Biochemist: The target is a bifunctional 4-hydroxy-2-oxoglutarate aldolase/2-dehydro-3-deoxy-phosphogluconate aldolase from unclassified Candidatus Omnitrophota, possibly just one domain of it.

Target sequence: MDEALKFFEDQKIIAVIRASEHSDADAIAKALMDGGIKILEITPNVPQYTKLIESISKQDQVLIGFGSAIDGEQAHRAINAGARYESSHYTDKNVFTVCKNNNVIVIQGASTVNEAIEAYNLGVDLVKIYPANFLGEVPYVSRLRRSFPFLKLVPSGGVNLDNFLDYLKAGATACVVGRSLCDKALIRAHQWTEITERAKQFVQKLESLKVTR

Starting design, a 94-residue minibinder: GAEELRADTKEGQKDYAEFLERLIDEDYHRAMLKALSRIANDEDEIEAMAETGESPALQDLYAALESLGANLSDDDKELIRELVRTFAMFEVAQ

Modelled complex:
């Protein structure tokens, strides 16, 4: 098994950083890492996102990726900055090819069963189920896993502190957490310590699951 | 108020799943996902979509679906608009 893929399987929580200012994105990344989050995702609409990727890529035991690249050149820029995975809400063959040629983990999105199978057949490493909160949530992930146990699923959309363990118990490999962790009101108020505390809550809840066997 | 928003949101989640099951063509699904992805990643656009029910991504989605061969009635466009707005409301509300 690929060591990077095992890292997703072990850490389970992928935090997406969305911010309109570089300084806010930088502060969010630090707050998340201080809270114990080990897998981070930056979208190219974050100003100077390649500088942020480069900075985070130097952190030991943290995996940084990029999300929602619109073409192969954007993917190349993120990879050259140090991104180790790509994540998107749909399947894009050009971005997939760039990532595979550069040994970067690929997480590409699907809503329907047919789309999930197509992503798997294309060769993505993980299939993102998006938007999960509109597709049947935990029961849908459970049903996909029962019918297609070879699919490695990553639900995204509406995943929060109250439901992420249920997704994992249903067989999801990892979960994408966005605004329920990186709350826009907290970002506007520059309450980075509160983002750290939320991150700790996710990590602590995950660790309690591992202890219960 | 907030109670009306929550009630509309729950109905919208159900309607979205039913709408996706009606879309047979995988290219239509992909166009929908591209629009949702664009909105999700733009903080100004997602707030405008949640508040007003309009955004450039929604208009581009209509155009993309029509270029793929869809014949969107005014009722079809209103359903899509309501689904995308409900998505945006969920994203903003946390």
């Amino acid at each position: 098994m690929d060591e990077a893929l095992k890292f997703f399987e072990d850490q389970k929580i992928i935090a997406v950083i969305r911010a309109s200012e570089h300084s806010d994105a930088d502060a969010i990344a630090k707050a998340l890492m201080d809270g114990g989050i080990k897998i981070l995702e930056i979208t190219p609409n974050v100003p100077q996102y390649t500088k942020l990727i480069e900075s985070i890529s130097k952190q030991d035991q943290v995996l940084i990726g990029f999300g929602s690249a619109i073409d192969g050149e954007q993917a190349h820029r993120a990879i050259n900055a140090g991104a180790r995975y790509e994540s998107s809400h749909y399947t894009d063959k050009n971005v997939f090819t760039v990532c595979k040629n550069n040994n970067v983990i690929v997480i590409q999105g699907a809503s329907t069963v047919n789309e999930a199978i197509e992503a798997y057949n294309l060769g993505v490493d993980l299939v993102k189920i998006y938007p999960a909160n509109f597709l049947g949530e935990v029961p849908y992930v459970s049903r996909l896993r029962r019918s297609f146990p070879f699919l490695k699923l990553v639900p995204s959309g509406g995943v929060n502190l109250d439901n992420f363990l249920d997704y994992l118990k249903a067989g999801a490999t990892a979960c994408v957490v966005g605004r329920s962790l990186c709350d826009k009101a907290l970002i506007r108020a520059h309450q980075w310590t509160e983002i750290t505390e939320r991150a700790k809550q996710f990590v602590q809840k995950l660790e309690s699951l591992k202890v219960t066997r | 108020g907030a109670e009306e928003l929550r009630a509309d949101t729950k109905e919208g989640q159900k309607d979205y799943a039913e709408f996706l099951e009606r879309l047979i063509d995988e290219d239509y699904h992909r166009a929908m996902l591209k629009a949702l992805s664009r909105i999700a990643n733009d903080e100004d656009e997602i707030e405008a979509m949640a508040e007003t029910g309009e955004s450039p991504a929604l208009q581009d989605l209509y155009a993309a679906l029509e270029s793929l061969g869809a014949n969107l009635s005014d009722d079809d466009k209103e359903l899509i608009r309501e689904l995308v707005r409900t998505f945006a409301m969920f994203e903003v509300a946390q």

How does it sit?

Structural biologist: All structures and binding outcomes here are computed, not measured. The binder's helix 2 runs across target Tyr90, His89 and Pro131 to Arg18. Helices 1 and 5 gather around target Phe134, while glutamates on helices 3 and 5 pair with target Arg179, Lys184 and Arg188. This design is our initial reference.

Biochemist: Binder Arg30, in helix 2, hydrogen-bonds to the backbone of target Thr91, and binder Glu91, in helix 5, salt-bridges to target Arg179. Does p.Arg30Ser with p.Glu91Lys help or hurt?

Structural biologist: It hurts badly in the prediction, leaving no reliable binding pose. Serine may be too short to reach, and lysine would face a positive arginine, but either edit could be responsible.

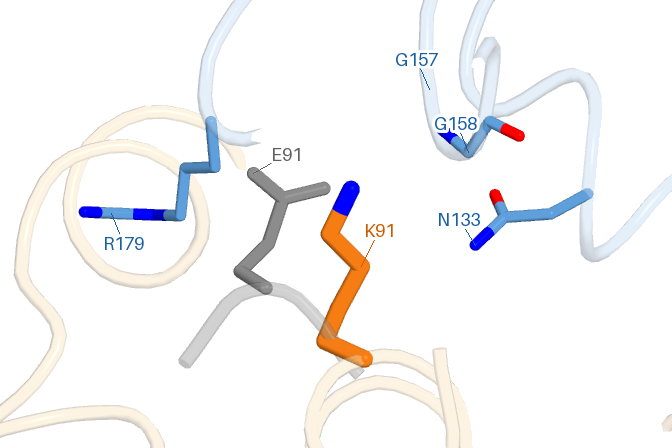
The p.Glu91Lys site with target Asn133, Gly157, Gly158 and Arg179, showing the old side chain in gray, the new in orange and target residues in blue. Only one of the repeated predictions is pictured each time, with dashes for its possible hydrogen bonds; only those that persist from model to model count as bonds in the text.

Biochemist: Ile46, in the binder's helix 3, only grazes target Arg179. Is the p.Ile46Gln mutant going to bind worse?

Structural biologist: Yes, it is predicted to. Gln46 hydrogen-bonds to target Lys184, and binder Glu43 gains a salt bridge to target Arg188. However, both Glu43 and the backbone of binder Ala40 let go of target Arg179, probably a poor trade.

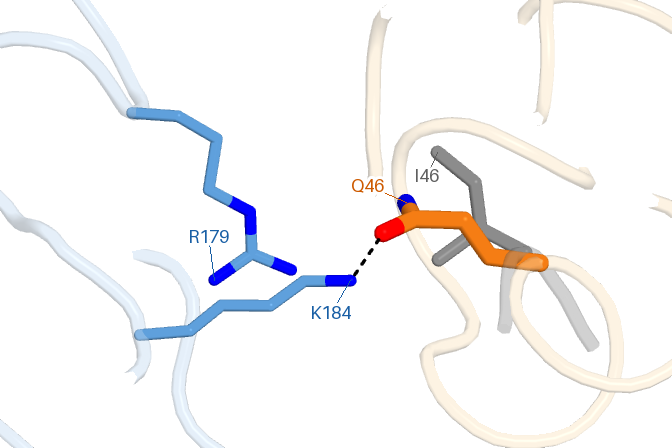
The p.Ile46Gln site with target Arg179 and Lys184.

Biochemist: Binder Gln13, in helix 1, bonds to the backbone of target Asn133 and rests on Phe134. Binder Glu26, in helix 2, lies near the like-charged target Glu118. Should p.Gln13Glu with p.Glu26Ser be avoided?

Structural biologist: Not necessarily; the pair is modelled as neutral. Neither new residue keeps a steady contact, and binder Asn41 loses its backbone bond to target Asn45. Relief from repulsion may offset the losses. The reference stays.

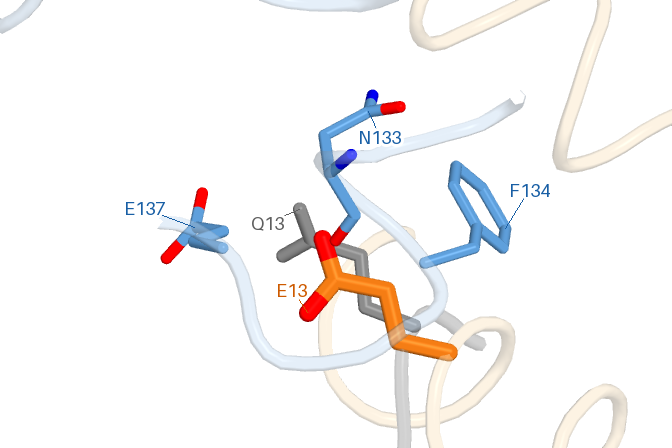
The p.Gln13Glu site with target Asn133, Phe134 and Glu137.

Biochemist: Arg85, in the binder's helix 5, makes no lasting target contact. Is p.Arg85Gln a tighter or looser binder than the reference?

Structural biologist: Neither; predicted affinity is about the same, so it is not kept. Gln85 also stays clear of the target, which probably explains it, although binder Tyr16 newly touches target Leu135.

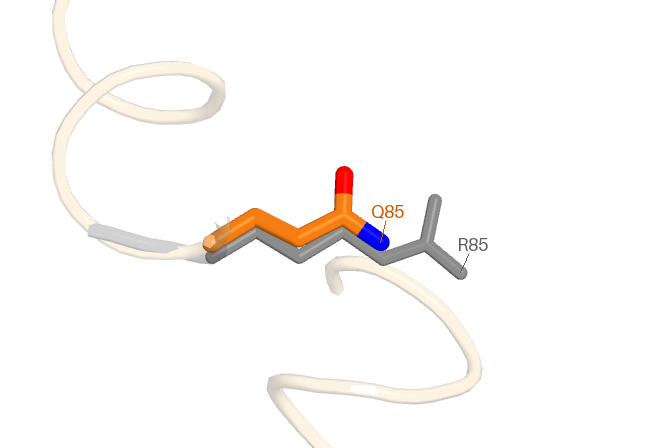
The p.Arg85Gln site, with no target residue near enough to draw.

Biochemist: Binder Leu20, in helix 1, brushes target Ser111 and Leu135. Binder Asn41, in helix 2, hydrogen-bonds to target Arg18 and Ser68, and through backbone to Asn45. If I order p.Leu20Phe with p.Asn41Met, should I expect better or worse binding?

Structural biologist: Far worse; the prediction finds no convincing pose. Methionine cannot replace asparagine's side-chain hydrogen bonds in that polar spot, and phenylalanine might crowd its neighbours. The effects cannot be separated.

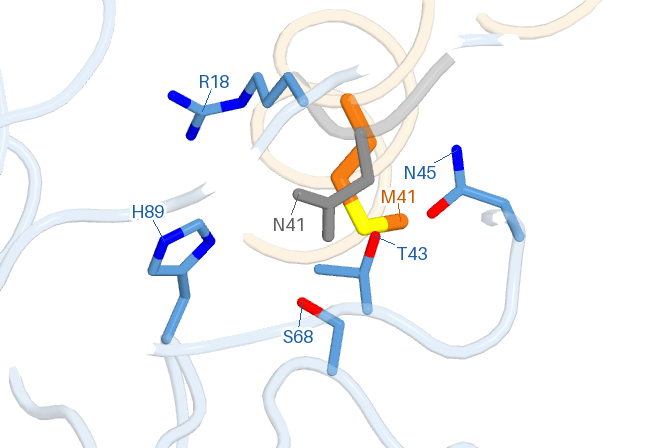
The p.Asn41Met site with target Arg18, Thr43, Asn45, Ser68 and His89.

Biochemist: Binder Phe90, in helix 5, lies against target Phe134. Is p.Phe90Leu favourable together with p.Ile46Gln, at the position skimming target Arg179?

Structural biologist: No, it is computed to be unfavourable. Leu90 still meets target Phe134, while Gln46 only brushes target Arg179 and Lys184. Binder Ala40 again loses its backbone bond to Arg179. Since p.Ile46Gln was unfavourable alone, leucine need not be to blame.

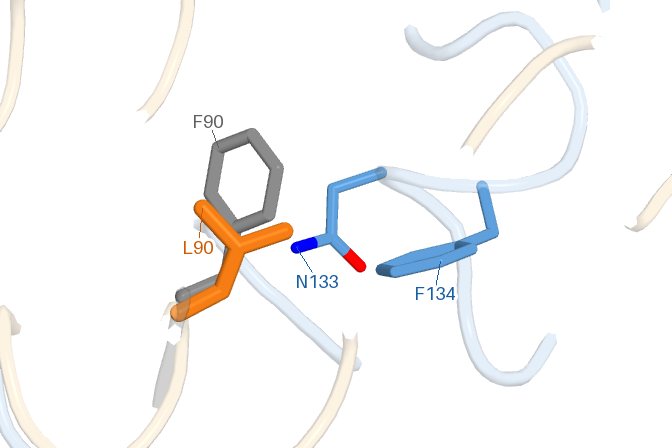
The p.Phe90Leu site with target Asn133 and Phe134.

Biochemist: Binder Leu33, in helix 2, sits against target Tyr90, while binder Met89 and Val92, in helix 5, have no stable contacts. Do p.Leu33Gln, p.Met89Gln and p.Val92Ala together help or hurt?

Structural biologist: They help in the prediction, and this mutant becomes the reference. Gln33 keeps the packing on target Tyr90 and adds hydrogen bonds to the backbone of His89 and Tyr130. Binder Gln89 stays free, and Ala92 just grazes target Lys184. Elsewhere, binder Tyr16 reaches target Leu135, Glu26 approaches target Glu115, and Phe87 leaves target Tyr130. An amide satisfying exposed backbone is the likeliest benefit, though no mutant isolates it.

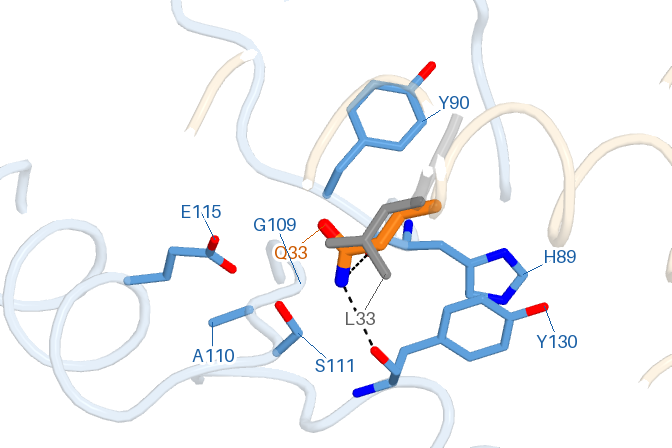
The p.Leu33Gln site with target His89, Tyr90, Gly109, Ala110, Ser111, Glu115 and Tyr130.

Biochemist: Glu43, in the binder's helix 3, salt-bridges to target Arg179. Is p.Glu43Asp going to bind worse?

Structural biologist: Yes, worse, according to the model. Asp43 keeps that bridge and touches target Lys184, but binder Leu36 loses its packing on target Tyr130. The shorter acid might shift the binder in this setting; the local contacts alone do not explain the drop.

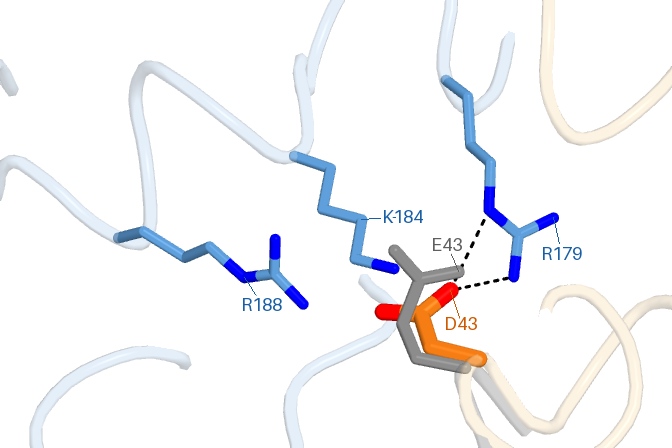
The p.Glu43Asp site with target Arg179, Lys184 and Arg188.

Biochemist: Binder Arg30 now leans on target Tyr90. Should p.Arg30Tyr be avoided?

Structural biologist: Yes, predicted binding drops sharply, with no trustworthy pose. A rigid ring may not fit where the flexible, charged arginine does. This also makes p.Arg30Ser a stronger suspect in the earlier pair.

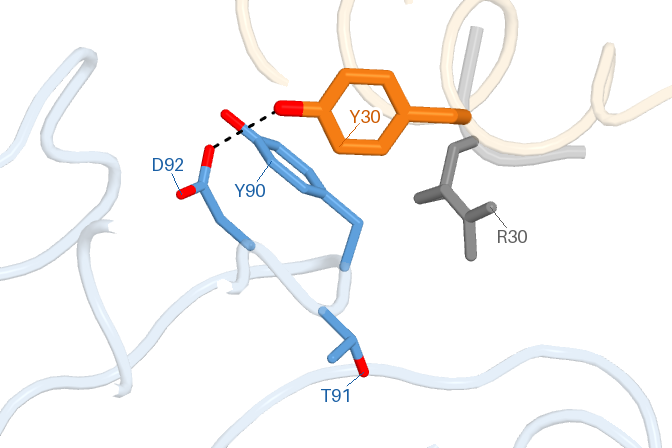
The p.Arg30Tyr site with target Tyr90, Thr91 and Asp92.

Biochemist: Asp42, in a binder loop, lightly touches target Asn45 and Arg179, and binder Phe90 contacts target Asn133 and Phe134. Is p.Asp42Thr with p.Phe90Tyr tighter or looser than the reference?

Structural biologist: Looser, as modelled. Tyr90 on the binder keeps those contacts and adds target Gly158, but Thr42 has no steady partner, and binder Leu36 slips off target Tyr130. Removing an acid near arginine or accommodating the new hydroxyl could each be costly.

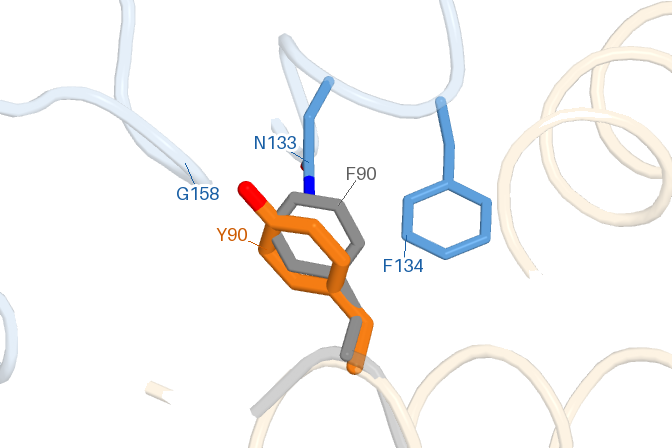
The p.Phe90Tyr site with target Asn133, Phe134 and Gly158.

Biochemist: Binder Gln13 contacts target Asn133 and Phe134. In helix 2, Ala40's backbone bonds to target Arg18 and Arg179, and Asn41 engages target Arg18, Thr43, Asn45 and Ser68. Would a mutant with p.Gln13Trp, p.Ala40Gln and p.Asn41Glu bind better or worse?

Structural biologist: Much worse in the prediction, which cannot place it confidently. All three side chains grow at close contacts, so crowding is plausible, but no single culprit emerges.

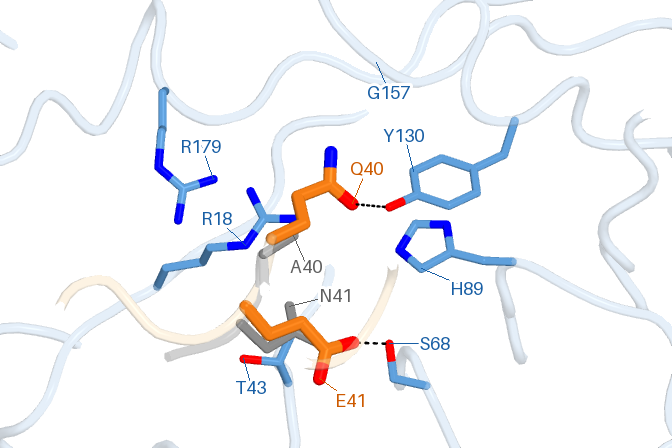
The p.Ala40Gln and p.Asn41Glu sites with target Arg18, Thr43, Ser68, His89, Tyr130, Gly157 and Arg179.

Biochemist: Binder Glu26 touches target Glu115 and lies near Glu118, while binder Phe90 rests on target Asn133 and Phe134. Is p.Glu26Lys with p.Phe90Tyr favourable?

Structural biologist: No, it is predicted to be strongly unfavourable, without a dependable pose. Lysine ought to suit those acids, so charge does not explain this. Both mutants carrying p.Phe90Tyr fare poorly, though neither tests it alone.

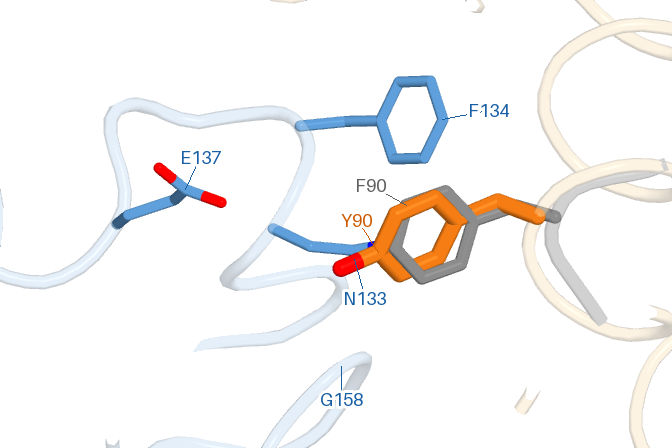
The p.Phe90Tyr site with target Asn133, Phe134, Glu137 and Gly158.

Biochemist: Binder Ala40 holds target Arg18 and Arg179 through its backbone, and Ala48, in helix 3, has no regular contact. Does p.Ala40Glu with p.Ala48Arg help or hurt?

Structural biologist: It helps predicted binding, and both edits enter the reference. Glu40 salt-bridges to target Arg18, hydrogen-bonds to Tyr130, packs against both and retains the backbone bond to Arg179. Binder Gln33 and Ser37 also gain contacts with target Tyr130. Arg48 stays unengaged, so the acid probably drives the gain. Position 40 evidently has room for a longer side chain.

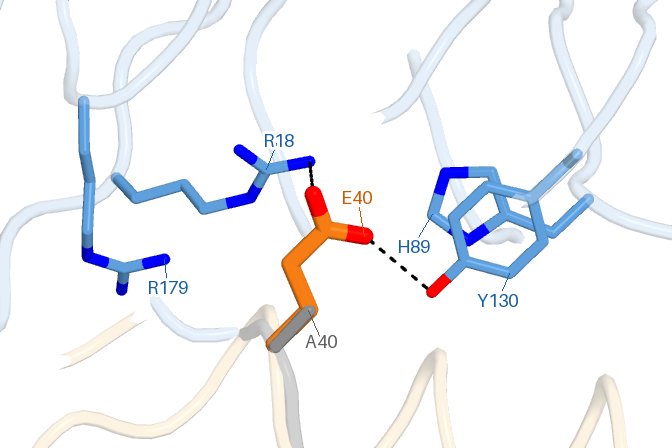
The p.Ala40Glu site with target Arg18, His89, Tyr130 and Arg179.

Biochemist: Asp8, in the binder's helix 1, has no persistent target contact. Is p.Asp8Leu going to bind worse?

Structural biologist: No, far better in the prediction, and it becomes the reference. Leu8 itself only skims target Phe134, but binder Thr9 now meets target Asn133 and Glu137, and Leu20 meets target Thr112. Leucine favours helices more than aspartate does, so it may seat helix 1 better, an indirect effect.

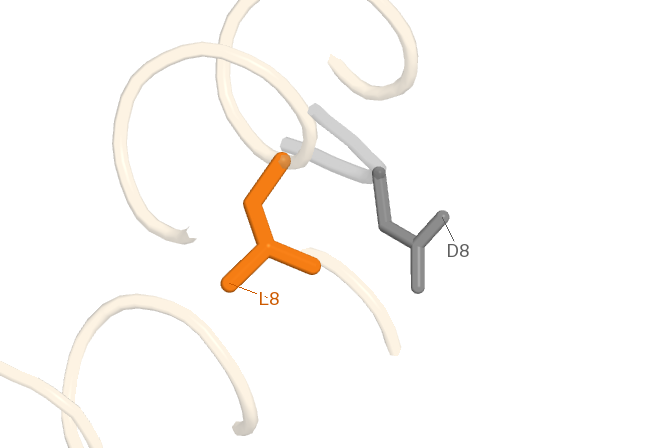
The p.Asp8Leu site, with no target residue near enough to draw.

Biochemist: Binder Arg6, in helix 1, salt-bridges to target Glu137. Binder Glu26 sits by target Glu115 and Glu118, and Glu47, in helix 3, now just brushes target Lys184 and Arg188. Should the combination of p.Arg6Glu, p.Glu26Arg and p.Glu47Asn be avoided?

Structural biologist: Not necessarily; it is computed to be neutral, and the reference stands. Glu6 loses its partner, while Arg26 bridges to target Glu118, perhaps compensating. Asn47 grazes target Lys184, which gains a backbone bond with binder Ala92. So a positive charge at 26 can be tolerated.

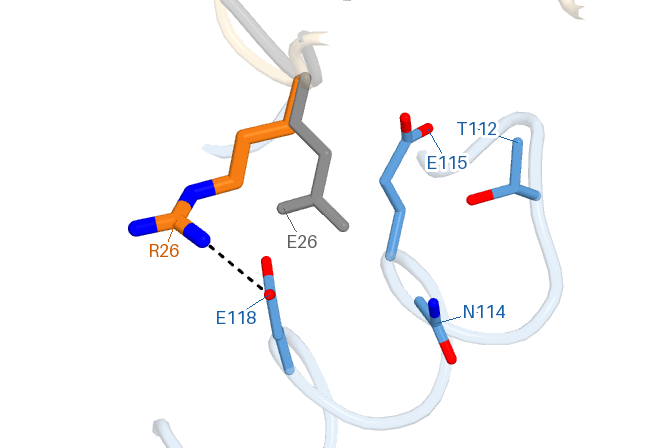
The p.Glu26Arg site with target Thr112, Asn114, Glu115 and Glu118.

Biochemist: With binder Glu26 still beside target Glu115 and Glu118, is p.Glu26Asp alone tighter or looser?

Structural biologist: Neither; modelled affinity roughly matches the reference, which stays. Asp26 is clear of target Glu118 but still lies against Glu115, so some repulsion presumably remains.

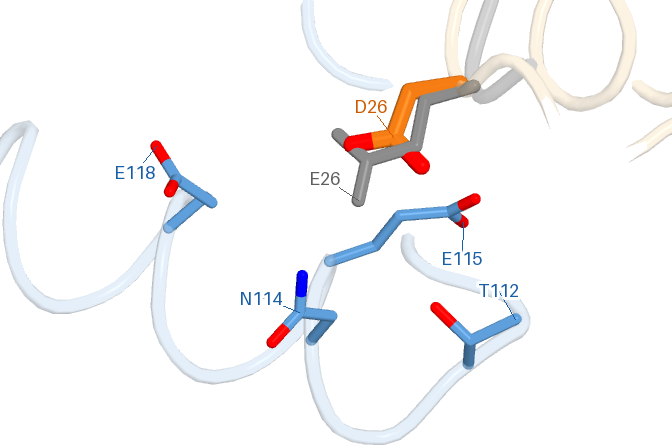
The p.Glu26Asp site with target Thr112, Asn114, Glu115 and Glu118.

Biochemist: Binder Arg6 pairs with target Glu137, Asn41 contacts target Arg18, Thr43, Asn45 and Ser68, and binder Glu43 bridges target Arg179 and Lys184. Would ordering p.Arg6Glu with p.Asn41Asp and p.Glu43Asp give me better or worse binding?

Structural biologist: Neither; it is predicted to be about the same and is not adopted. Asp41, similar in shape to asparagine, keeps those partners and salt-bridges to target Arg18. Glu6 disengages, and Asp43 bridges only to target Arg179 while touching Lys184. The gain at 41 may balance these losses.

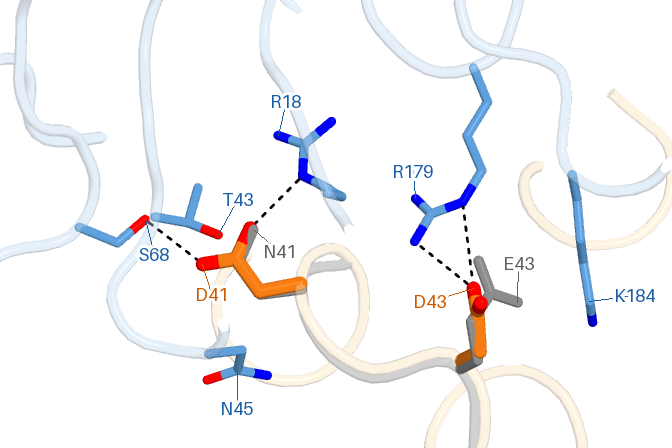
The p.Asn41Asp and p.Glu43Asp sites with target Arg18, Thr43, Asn45, Ser68, Arg179 and Lys184.

Biochemist: Ser37, in the binder's helix 2, hydrogen-bonds to target Ser68 and His89, and through backbone to Tyr130. Is p.Ser37Val favourable?

Structural biologist: Neutral in the prediction, so serine stays. Val37 packs against target His89 and keeps the backbone bond, but lacks the hydroxyl's bonds. Binder Gln33 also loses packing on target His89, and Leu36 its backbone bond to target Tyr130. Valine's nonpolar surface may compensate.

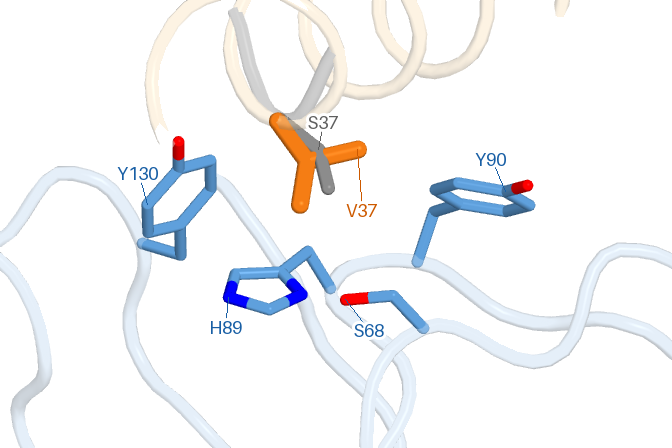
The p.Ser37Val site with target Ser68, His89, Tyr90 and Tyr130.

Biochemist: Which design comes out best overall?

Structural biologist: The one carrying p.Asp8Leu, p.Leu33Gln, p.Ala40Glu, p.Ala48Arg, p.Met89Gln and p.Val92Ala. Its interface is confidently modelled, and it is predicted to bind far better than the start.

Its sequence: GAEELRALTKEGQKDYAEFLERLIDEDYHRAMQKALSRIENDEDEIERMAETGESPALQDLYAALESLGANLSDDDKELIRELVRTFAQFEAAQ

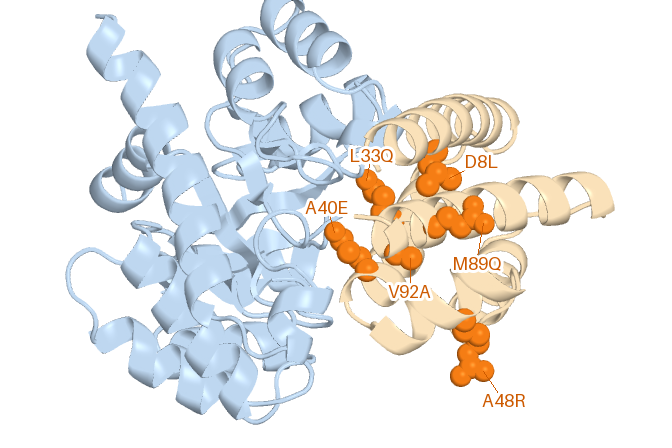
The whole final complex, with the target pale blue, the binder pale orange and side chains that differ from the start as orange spheres.

Biochemist: So what does this target want from a binder?

Structural biologist: The predictions favour a helix 2 that combines packing with polar bonds: Arg30 against target Tyr90, Gln33 reaching the backbone of target His89 and Tyr130, Leu36 on target Tyr130 and Pro131, and Glu40 pairing with target Arg18. Binder position 41 suits a short polar residue, asparagine or possibly aspartate, while 37 accepts serine or valine.

They also favour acids at binder positions 43 and 91 facing target Arg179, with glutamate safer than aspartate at 43. Target Phe134 is best left surrounded by binder Tyr16, Leu83, Thr86 and Phe87, with Leu8 nearby, apparently helping helix 1 settle. Binder positions 26 and 85 look more forgiving.

Avoid tyrosine at binder position 30 and glutamine at 46. Longer residues at 41, tyrosine at 90 and lysine at 26 or 91 deserve caution, though they appear only in combinations. Weigh any new contact against what it displaces, because losing hold of target Arg179 or Tyr130 repeatedly accompanies weaker predicted binding.